Designing a nanobody against a DUF3168 domain-containing protein

The surface this nanobody covers, on a DUF3168 domain-containing protein from Burkholderiales, is made of loops and neighbouring strands. The loops offer exposed backbone, small side chains, a glutamate and a lysine, while the strands add hydrophobic isoleucine and phenylalanine.

Target sequence: MSVKVIRALLVANRAATDVVPADRIVAGVVPAESALPALSITHISTVPVGALDAAAEFSLVRSRVQVTIIAKDYPGVKSLADIVRRACNFERGLIAGVDVASVMRDTVGPDYQDQAGIHFGSVDFMVTYHEQN

Starting nanobody: EVQLVESGGGLVQPGGSLRLSCAASGFTFGTSYMSWVRQAPGKGLEWVSYINHDGSDTNYADSVKGRFTISRDNSKNTLYLQMNSLRAEDTASYYCARLNLNTAKQDVWGQGTLVTVSS

Predicted starting complex, target first:
């Protein structure tokens, strides 16, 4: 649910797709043959907002979703992090068929790392949405 | 079984050239990023270069840029490293490795081939 919300926001954003074509904005594992840069979108956790009500038709939940940036250099990571933030932060409404109350960037990003000449960064979002029971 | 087998190492004089080969088997070579990693005597592993699946994108450590060239021949399932203008500090065991793009870590390693740059 939450991963497809973030993917839909990124794919719909021209600044993002001008740098990372839609086929390199991937839910889960980026294919082994993918060109760079690429974005990997993963679900980290989901918690209910308020008390659970199993009889209710919908529940409000909050998911942590991580967008991992995979790029050839550090400036590319920094540039994409800003693009990803701008594409998703403060978004709400019906997105990819999901009733989204909010998308908010988490305030602390991880340090960027260079492993094997590939540079990584990440942007985390808290996606609050209605989930059908 | 997935295997990588390096060859082409040896003794070479400073300023000389050497070409390393890595024969791959047991996986679809043409869809994988590949890398070279080296280990100098008594030192840790140092990443040297990577190449994407079709050779259209490459990257090098600063210490070897302009001197080393990574290439691949997917019809022969073979990875290459052309090493020119060799220096004493290039003395190391050179390993061919399959690179996992999602972790930036090598998940399959060869046995290594020793390159010694010495007068």
């Amino acid at each position: 649910m939450s991963v497809k919300v973030i993917r839909a926001l990124l794919v719909a954003n021209r600044a993002a797709t001008d740098v990372v074509p839609a086929d390199r904005i991937v839910a889960g594992v980026v294919p082994a043959e993918s060109a760079l840069p690429a974005l990997s979108i993963t679900h980290i956790s989901t918690v209910p907002v308020g008390a659970l009500d199993a009889a209710a038709e919908f529940s409000l939940v909050r998911s942590r979703v991580q967008v991992t940036i995979i790029a050839k250099d550090y400036p590319g990571v920094k540039s994409l992090a800003d693009i990803v933030r701008r594409a998703c932060n403060f978004e709400r409404g019906l997105i990819a068929g999901v009733d989204v109350a909010s998308v908010m960037r988490d305030t602390v990003g991880p340090d960027y790392q260079d492993q094997a000449g590939i540079h990584f960064g990440s942007v985390d979002f808290m996606v609050t949405y209605h989930e059908q029971n | 079984e997935v295997q990588l087998v390096e060859s082409g190492g040896g003794l070479v004089q400073p300023g000389g050239s050497l070409r390393l080969s890595c024969a791959a088997s047991g996986f679809t070579f043409g869809t994988s990023y590949m890398s070279w990693v080296r280990q100098a005597p008594g030192k840790g592993l140092e990443w040297v270069s990577y190449i994407n699946h079709d050779g259209s994108d490459t990257n090098y450590a600063d210490s070897v840029k302009g001197r080393f060239t990574i290439s691949r021949d997917n019809s022969k399932n073979t990875l290459y490293l052309q090493m020119n203008s060799l220096r004493a500090e290039d003395t190391a065991s050179y390993y061919c490795a399959r690179l996992n793009l999602n972790t930036a870590k090598q998940d399959v390693w060869g046995q290594g081939t020793l390159v010694t740059v010495s007068s």

All structures and outcomes here are computed rather than measured, so real binding may differ. Residues are numbered sequentially along each chain, not by an antibody scheme. Each variant builds on the current lead, initially the starting nanobody, and the binder's variable loops are called CDR1, CDR2 and CDR3.

1. Does binding rise after Leu99Arg? No, it is predicted to fall sharply. Leu99, in the binder's CDR3, rests against target Ala116 and Ile118, and with arginine there no reliable binding pose emerges. These nonpolar neighbours probably cannot compensate for burying a charge, so leucine stays.

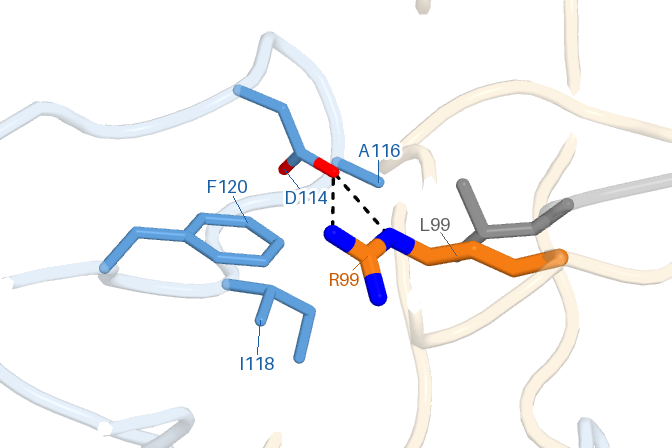
Leu99Arg, with the old side chain in gray, the new one in orange, and target Asp114, Ala116, Ile118 and Phe120 in blue. Throughout, dashed lines are the polar contacts of just the one model drawn; the description keeps to bonds found in a majority of the models.

2. With Asn59Ser, does the binder become less sticky toward the target? Yes, it is expected to be much less sticky. Asn59 in CDR2 only grazes target Lys72 and Gly117, yet serine leaves the binder without a convincing placement. Such light contacts do not explain so large a loss.

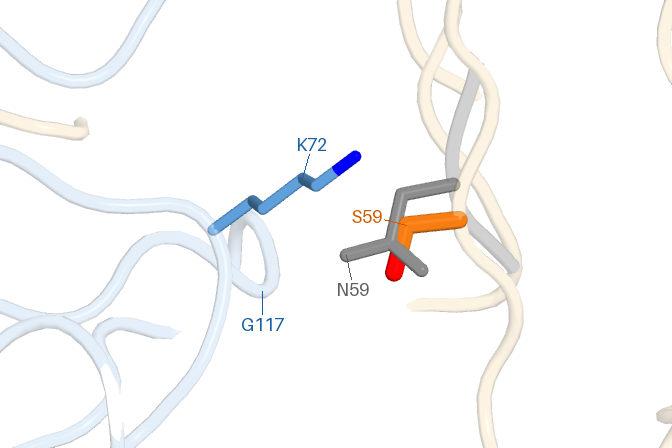
Asn59Ser beside target Lys72 and Gly117.

3. Is the Leu101Trp variant a better binder than the current lead? No, it is modelled as a far poorer one. Leu101 in CDR3 nestles against target Ser34 and Leu36, whereas the tryptophan variant has no dependable pose. Both side chains are hydrophobic, which suggests that the double ring's size or shape is the obstacle.

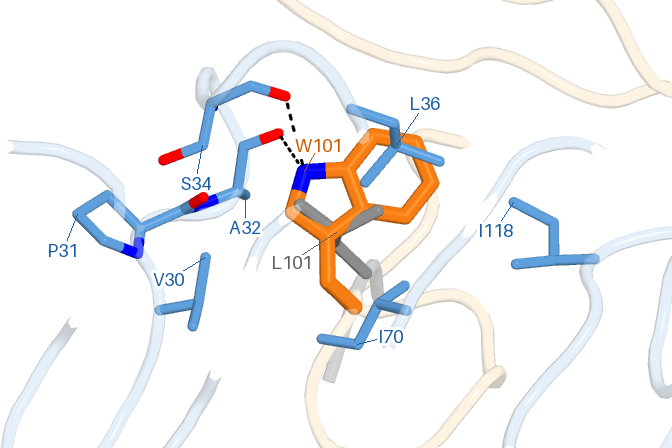
Leu101Trp among target residues including Ser34, Leu36 and Ile70.

4. Does the Asn59Tyr variant bind more tightly than the current lead? No, much less tightly in the prediction. Asparagine's light touch on target Lys72 and Gly117 gives way to an uncertain complex. Since a smaller and a larger replacement both fare badly, the amide's particular hydrogen-bonding geometry may matter.

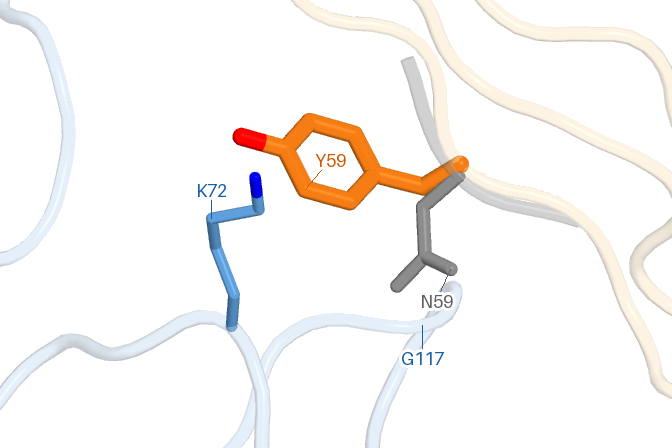
Asn59Tyr laid onto the earlier design's pose, with target Lys72 and Gly117.

5. Does binding rise after Thr31Arg? Yes, predicted binding rises. Thr31 in CDR1 only brushes target Ala32 and Glu33, but arginine forms a salt bridge with Glu33. Its length and positive charge seem to suit a carboxylate that threonine can hardly reach. This variant becomes the current lead, and Arg31 is carried forward.

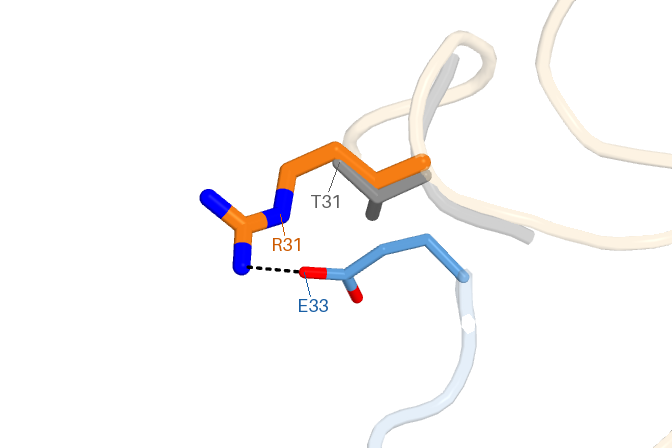
Thr31Arg with target Glu33.

6. Does Gln106Arg make the binder less sticky? Yes, it is computed to be less sticky, so glutamine stays. Either residue at this CDR3 position just skims target Ala116, but in the variant, binder Leu101 loses its contact with target Ser34. The added charge gains no partner and may unsettle the loop.

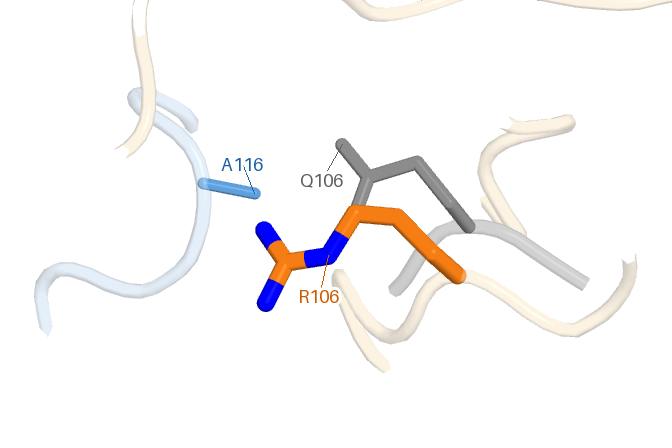
Gln106Arg near target Ala116.

7. Is a variant with Tyr33Ser and Asn102Met a better binder than the current lead? No, it is predicted to be far poorer, with no trustworthy pose. Binder Tyr33 in CDR1 lies against target Glu33 and Ser34, and Asn102 in CDR3 against target Val29 and Val30. They hydrogen-bond to the backbone of Ser34 and Val30, respectively. Serine lacks tyrosine's reach and methionine lacks an amide, so either mutation could be responsible.

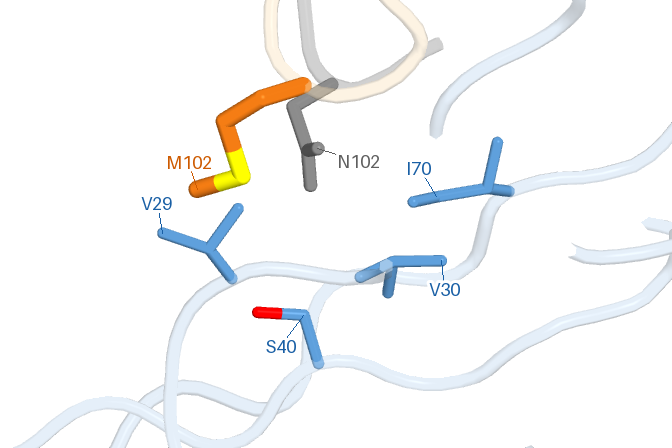
Asn102Met with target Val29, Val30, Ser40 and Ile70.

8. Does the variant combining Arg31Tyr and Tyr33Arg bind more tightly? No, it is expected to bind far less tightly, and its placement is unresolved. The swap removes the arginine that pairs with target Glu33 and the ring that sits against target Glu33 and Ser34. CDR1 keeps its overall composition, so the position of each group appears to count.

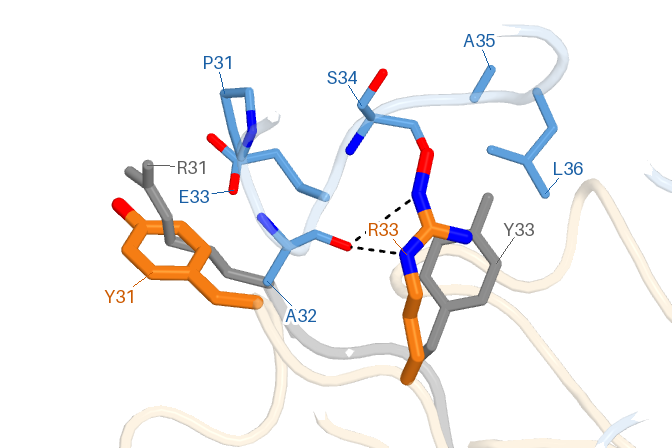
Arg31Tyr and Tyr33Arg along target residues Pro31 to Leu36.

9. Does binding rise after Asn102Ile? No, modelled binding falls steeply, and no clear pose remains. Isoleucine might seem a natural partner for target Val29 and Val30, but its side chain cannot hydrogen-bond to the Val30 backbone as asparagine's can. Even a hydrophobic stretch has polar backbone groups to satisfy.

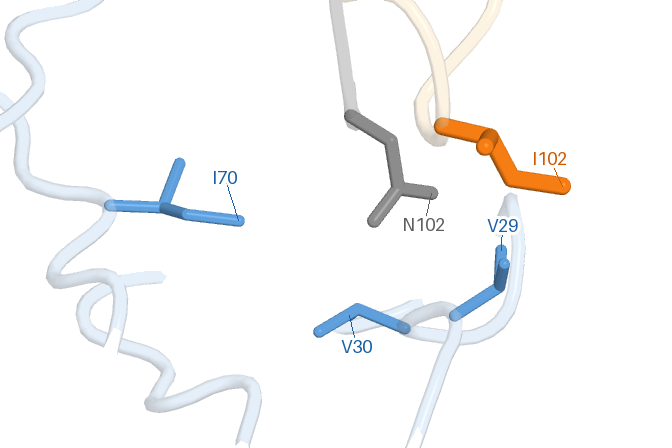
Asn102Ile laid onto the earlier design's pose, with target Val29, Val30 and Ile70.

10. With His53Ser, does the binder become less sticky? No, it is predicted to be about equally sticky. At this CDR2 position, both histidine and serine touch target Glu33 and hydrogen-bond to its backbone, so the ring seems dispensable. Without a clear gain, the current lead keeps His53.

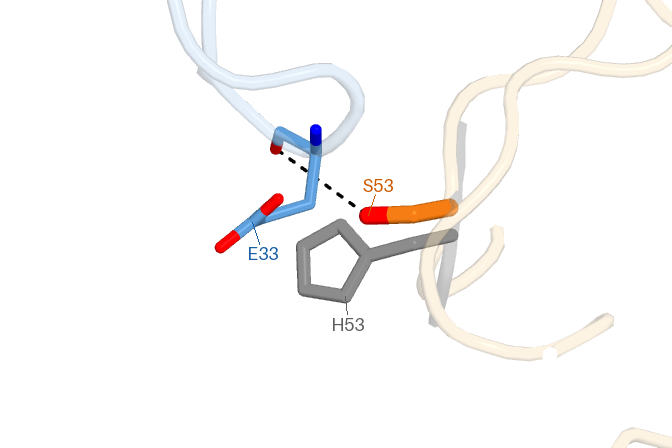
His53Ser beside target Glu33.

11. Is the version with Arg31Tyr and Leu101Phe a better binder than the current lead? No, it is computed to be much poorer and cannot be placed reliably. Tyrosine cannot supply the salt bridge to target Glu33, and a rigid phenyl ring may fit less well than leucine against target Ser34 and Leu36. The two effects cannot be separated here.

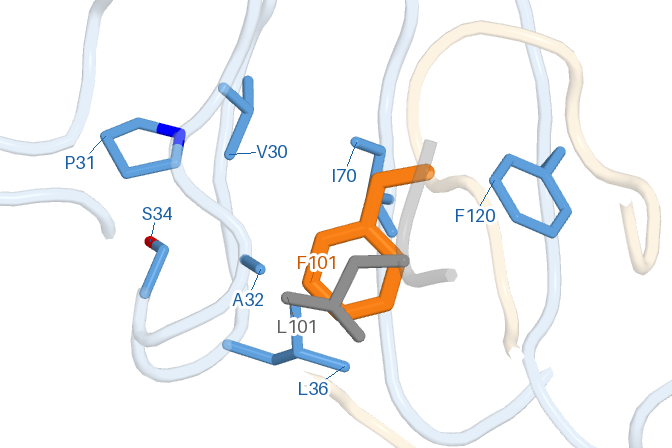
Leu101Phe among target residues including Ser34, Leu36 and Phe120.

12. Does a variant carrying His53Arg and Leu99Tyr bind more tightly? No, far less tightly by prediction, with no settled pose. In the current lead, His53 bonds to the backbone of target Glu33, and Leu99 leans on target Ile118. Both replacements are bulkier, so crowding at either site is plausible.

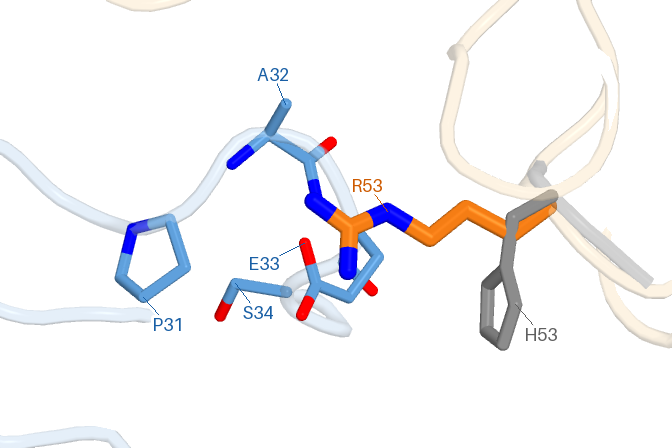
His53Arg laid onto the earlier design's pose, with target Pro31 to Ser34.

13. Does binding rise after Tyr33Lys together with Tyr50Ile? No, it is expected to drop heavily, and the complex becomes uncertain. Binder Tyr33 holds target Glu33 and Ser34, while Tyr50 in CDR2 covers target Gly117 and Ile118. Flexible lysine and shorter isoleucine may be poor substitutes for broad rings, though neither is tested alone.

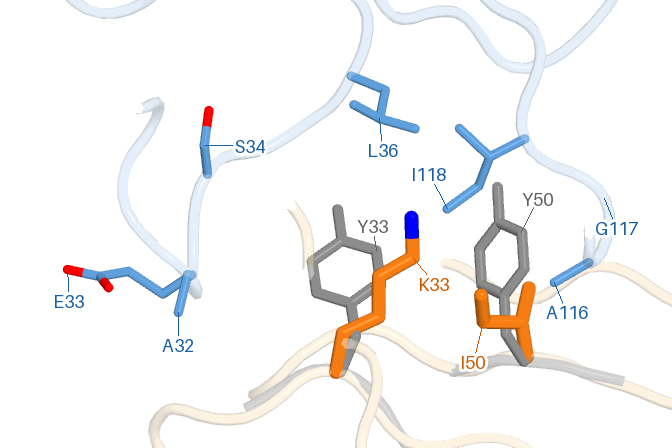
Tyr33Lys and Tyr50Ile laid onto the earlier design's pose, with target residues including Glu33, Ser34, Gly117 and Ile118.

14. Do Arg31Tyr and Asp57Arg make the binder less sticky? Yes, it is modelled as less sticky. The current lead pairs Arg31 with target Glu33, and Asp57 in CDR2 with target Lys72. The variant sits differently: Tyr31 has no lasting contact, while Arg57 meets target His130 and forms a salt bridge with target Asp99. Repulsion from Lys72 may encourage the move, and the new pairing apparently does not repay the losses.

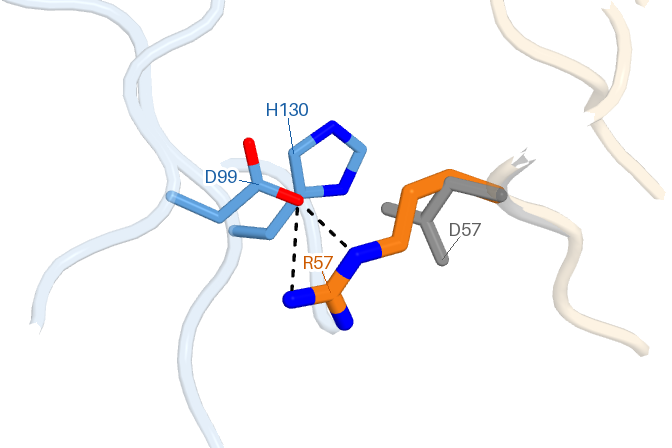
Asp57Arg with target Asp99 and His130, the old binder laid onto the new pose.

15. Is the variant with Leu101Arg and Thr103Val a better binder than the current lead? No, it is predicted to be far poorer and finds no credible pose. In CDR3, arginine puts a charge where leucine meets target Ser34 and Leu36, and valine removes the hydroxyl of a threonine that lightly touches target Gln115 and Phe120. The earlier Leu101Trp result casts suspicion on position 101 without clearing Thr103Val.

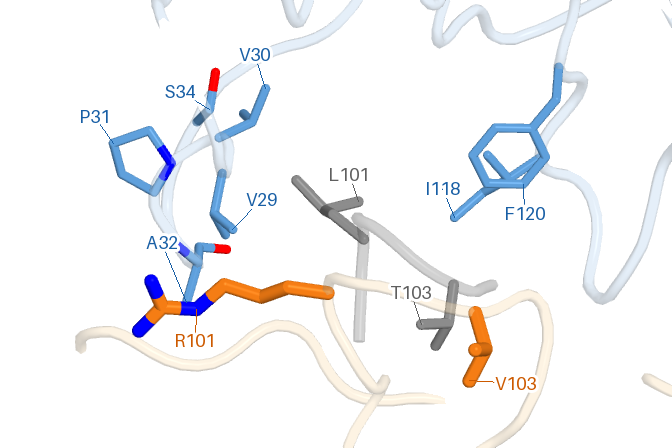
Leu101Arg and Thr103Val laid onto the earlier design's pose, with target residues including Ser34, Ile118 and Phe120.

16. Does the Asn102Leu variant bind more tightly? No, its computed binding is much weaker, with no well-defined placement. Leucine is close to asparagine in shape and could in principle still touch target Val29 and Val30. Together with the isoleucine result, this points to the hydrogen bond with the Val30 backbone as the missing ingredient.

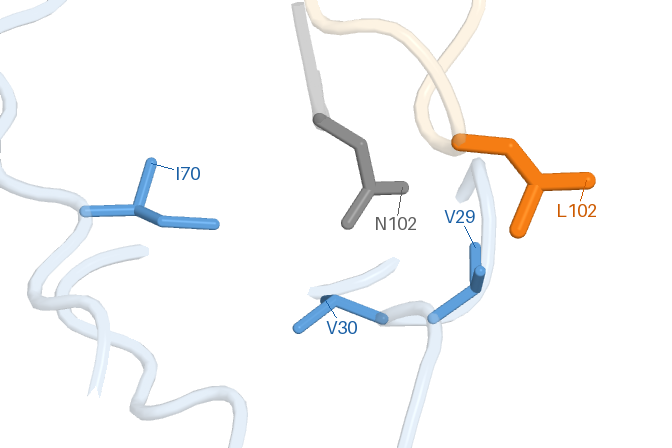
Asn102Leu laid onto the earlier design's pose, with target Val29, Val30 and Ile70.

17. Does binding rise after Ser32Tyr with His53Ser? Yes, predicted binding rises greatly, and both mutations join the current lead. Ser32 in CDR1 has no persistent target contact, whereas Tyr32 settles against target Ala32. Ser53 preserves the contact and backbone hydrogen bond with target Glu33, and binder Thr58 gains a hydrogen bond from its backbone to target Lys72. Because His53Ser alone changes little, the added ring probably drives the gain, perhaps helped by the smaller serine.

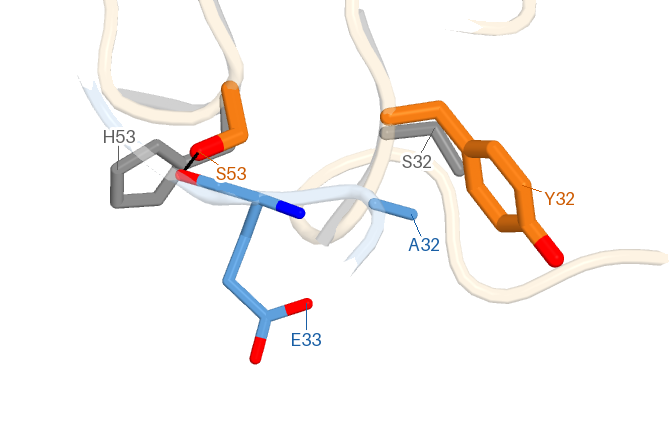
Ser32Tyr and His53Ser with target Ala32 and Glu33.

The best design overall carries Thr31Arg, Ser32Tyr and His53Ser. It is predicted to bind far better than the starting nanobody, although confidence in its modelled interface is moderate.

Final sequence: EVQLVESGGGLVQPGGSLRLSCAASGFTFGRYYMSWVRQAPGKGLEWVSYINSDGSDTNYADSVKGRFTISRDNSKNTLYLQMNSLRAEDTASYYCARLNLNTAKQDVWGQGTLVTVSS

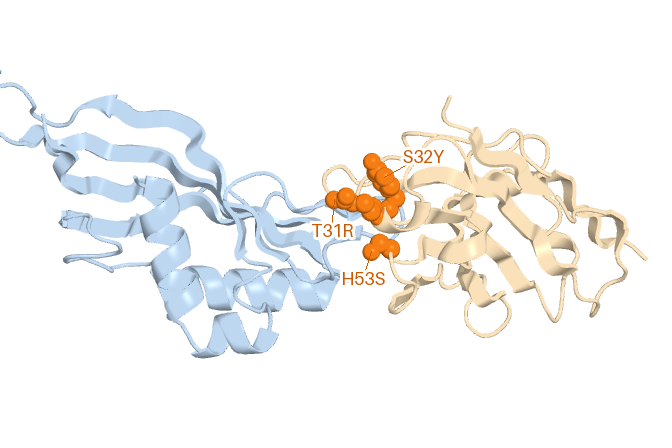
The whole final complex, with the target in pale blue, the binder in pale orange, and side chains that differ from the start as orange spheres.

Along the target loop from Ala32 to Ser34, the predictions favor a positive charge at binder position 31 to pair with Glu33, and tyrosines at 32 and 33 to lie against the loop. Binder position 53 reaches the loop's backbone with a hydrogen bond, for which serine is enough. Around target Lys72, they favor keeping the binder's negative Asp57 and the amide of Asn59, which in the final design bonds to the backbone of target Lys72 and Gly117.

Much of the nonpolar contact comes from binder Tyr50, Leu99 and Ala104 around target Ile118, framework Trp47 against target Ala116 and Gly117, and Leu101 against target Leu36. Next to Leu101, the predictions favor a polar Asn102 for the backbone of target Val30. They disfavor arginine at binder positions 99 and 106, a bulky ring at 101, serine or tyrosine at 59, and hydrophobic substitutes at 102. The evidence against replacing Tyr33, Tyr50 or Asp57 comes only from paired mutations, but their modelled contacts also argue for keeping them.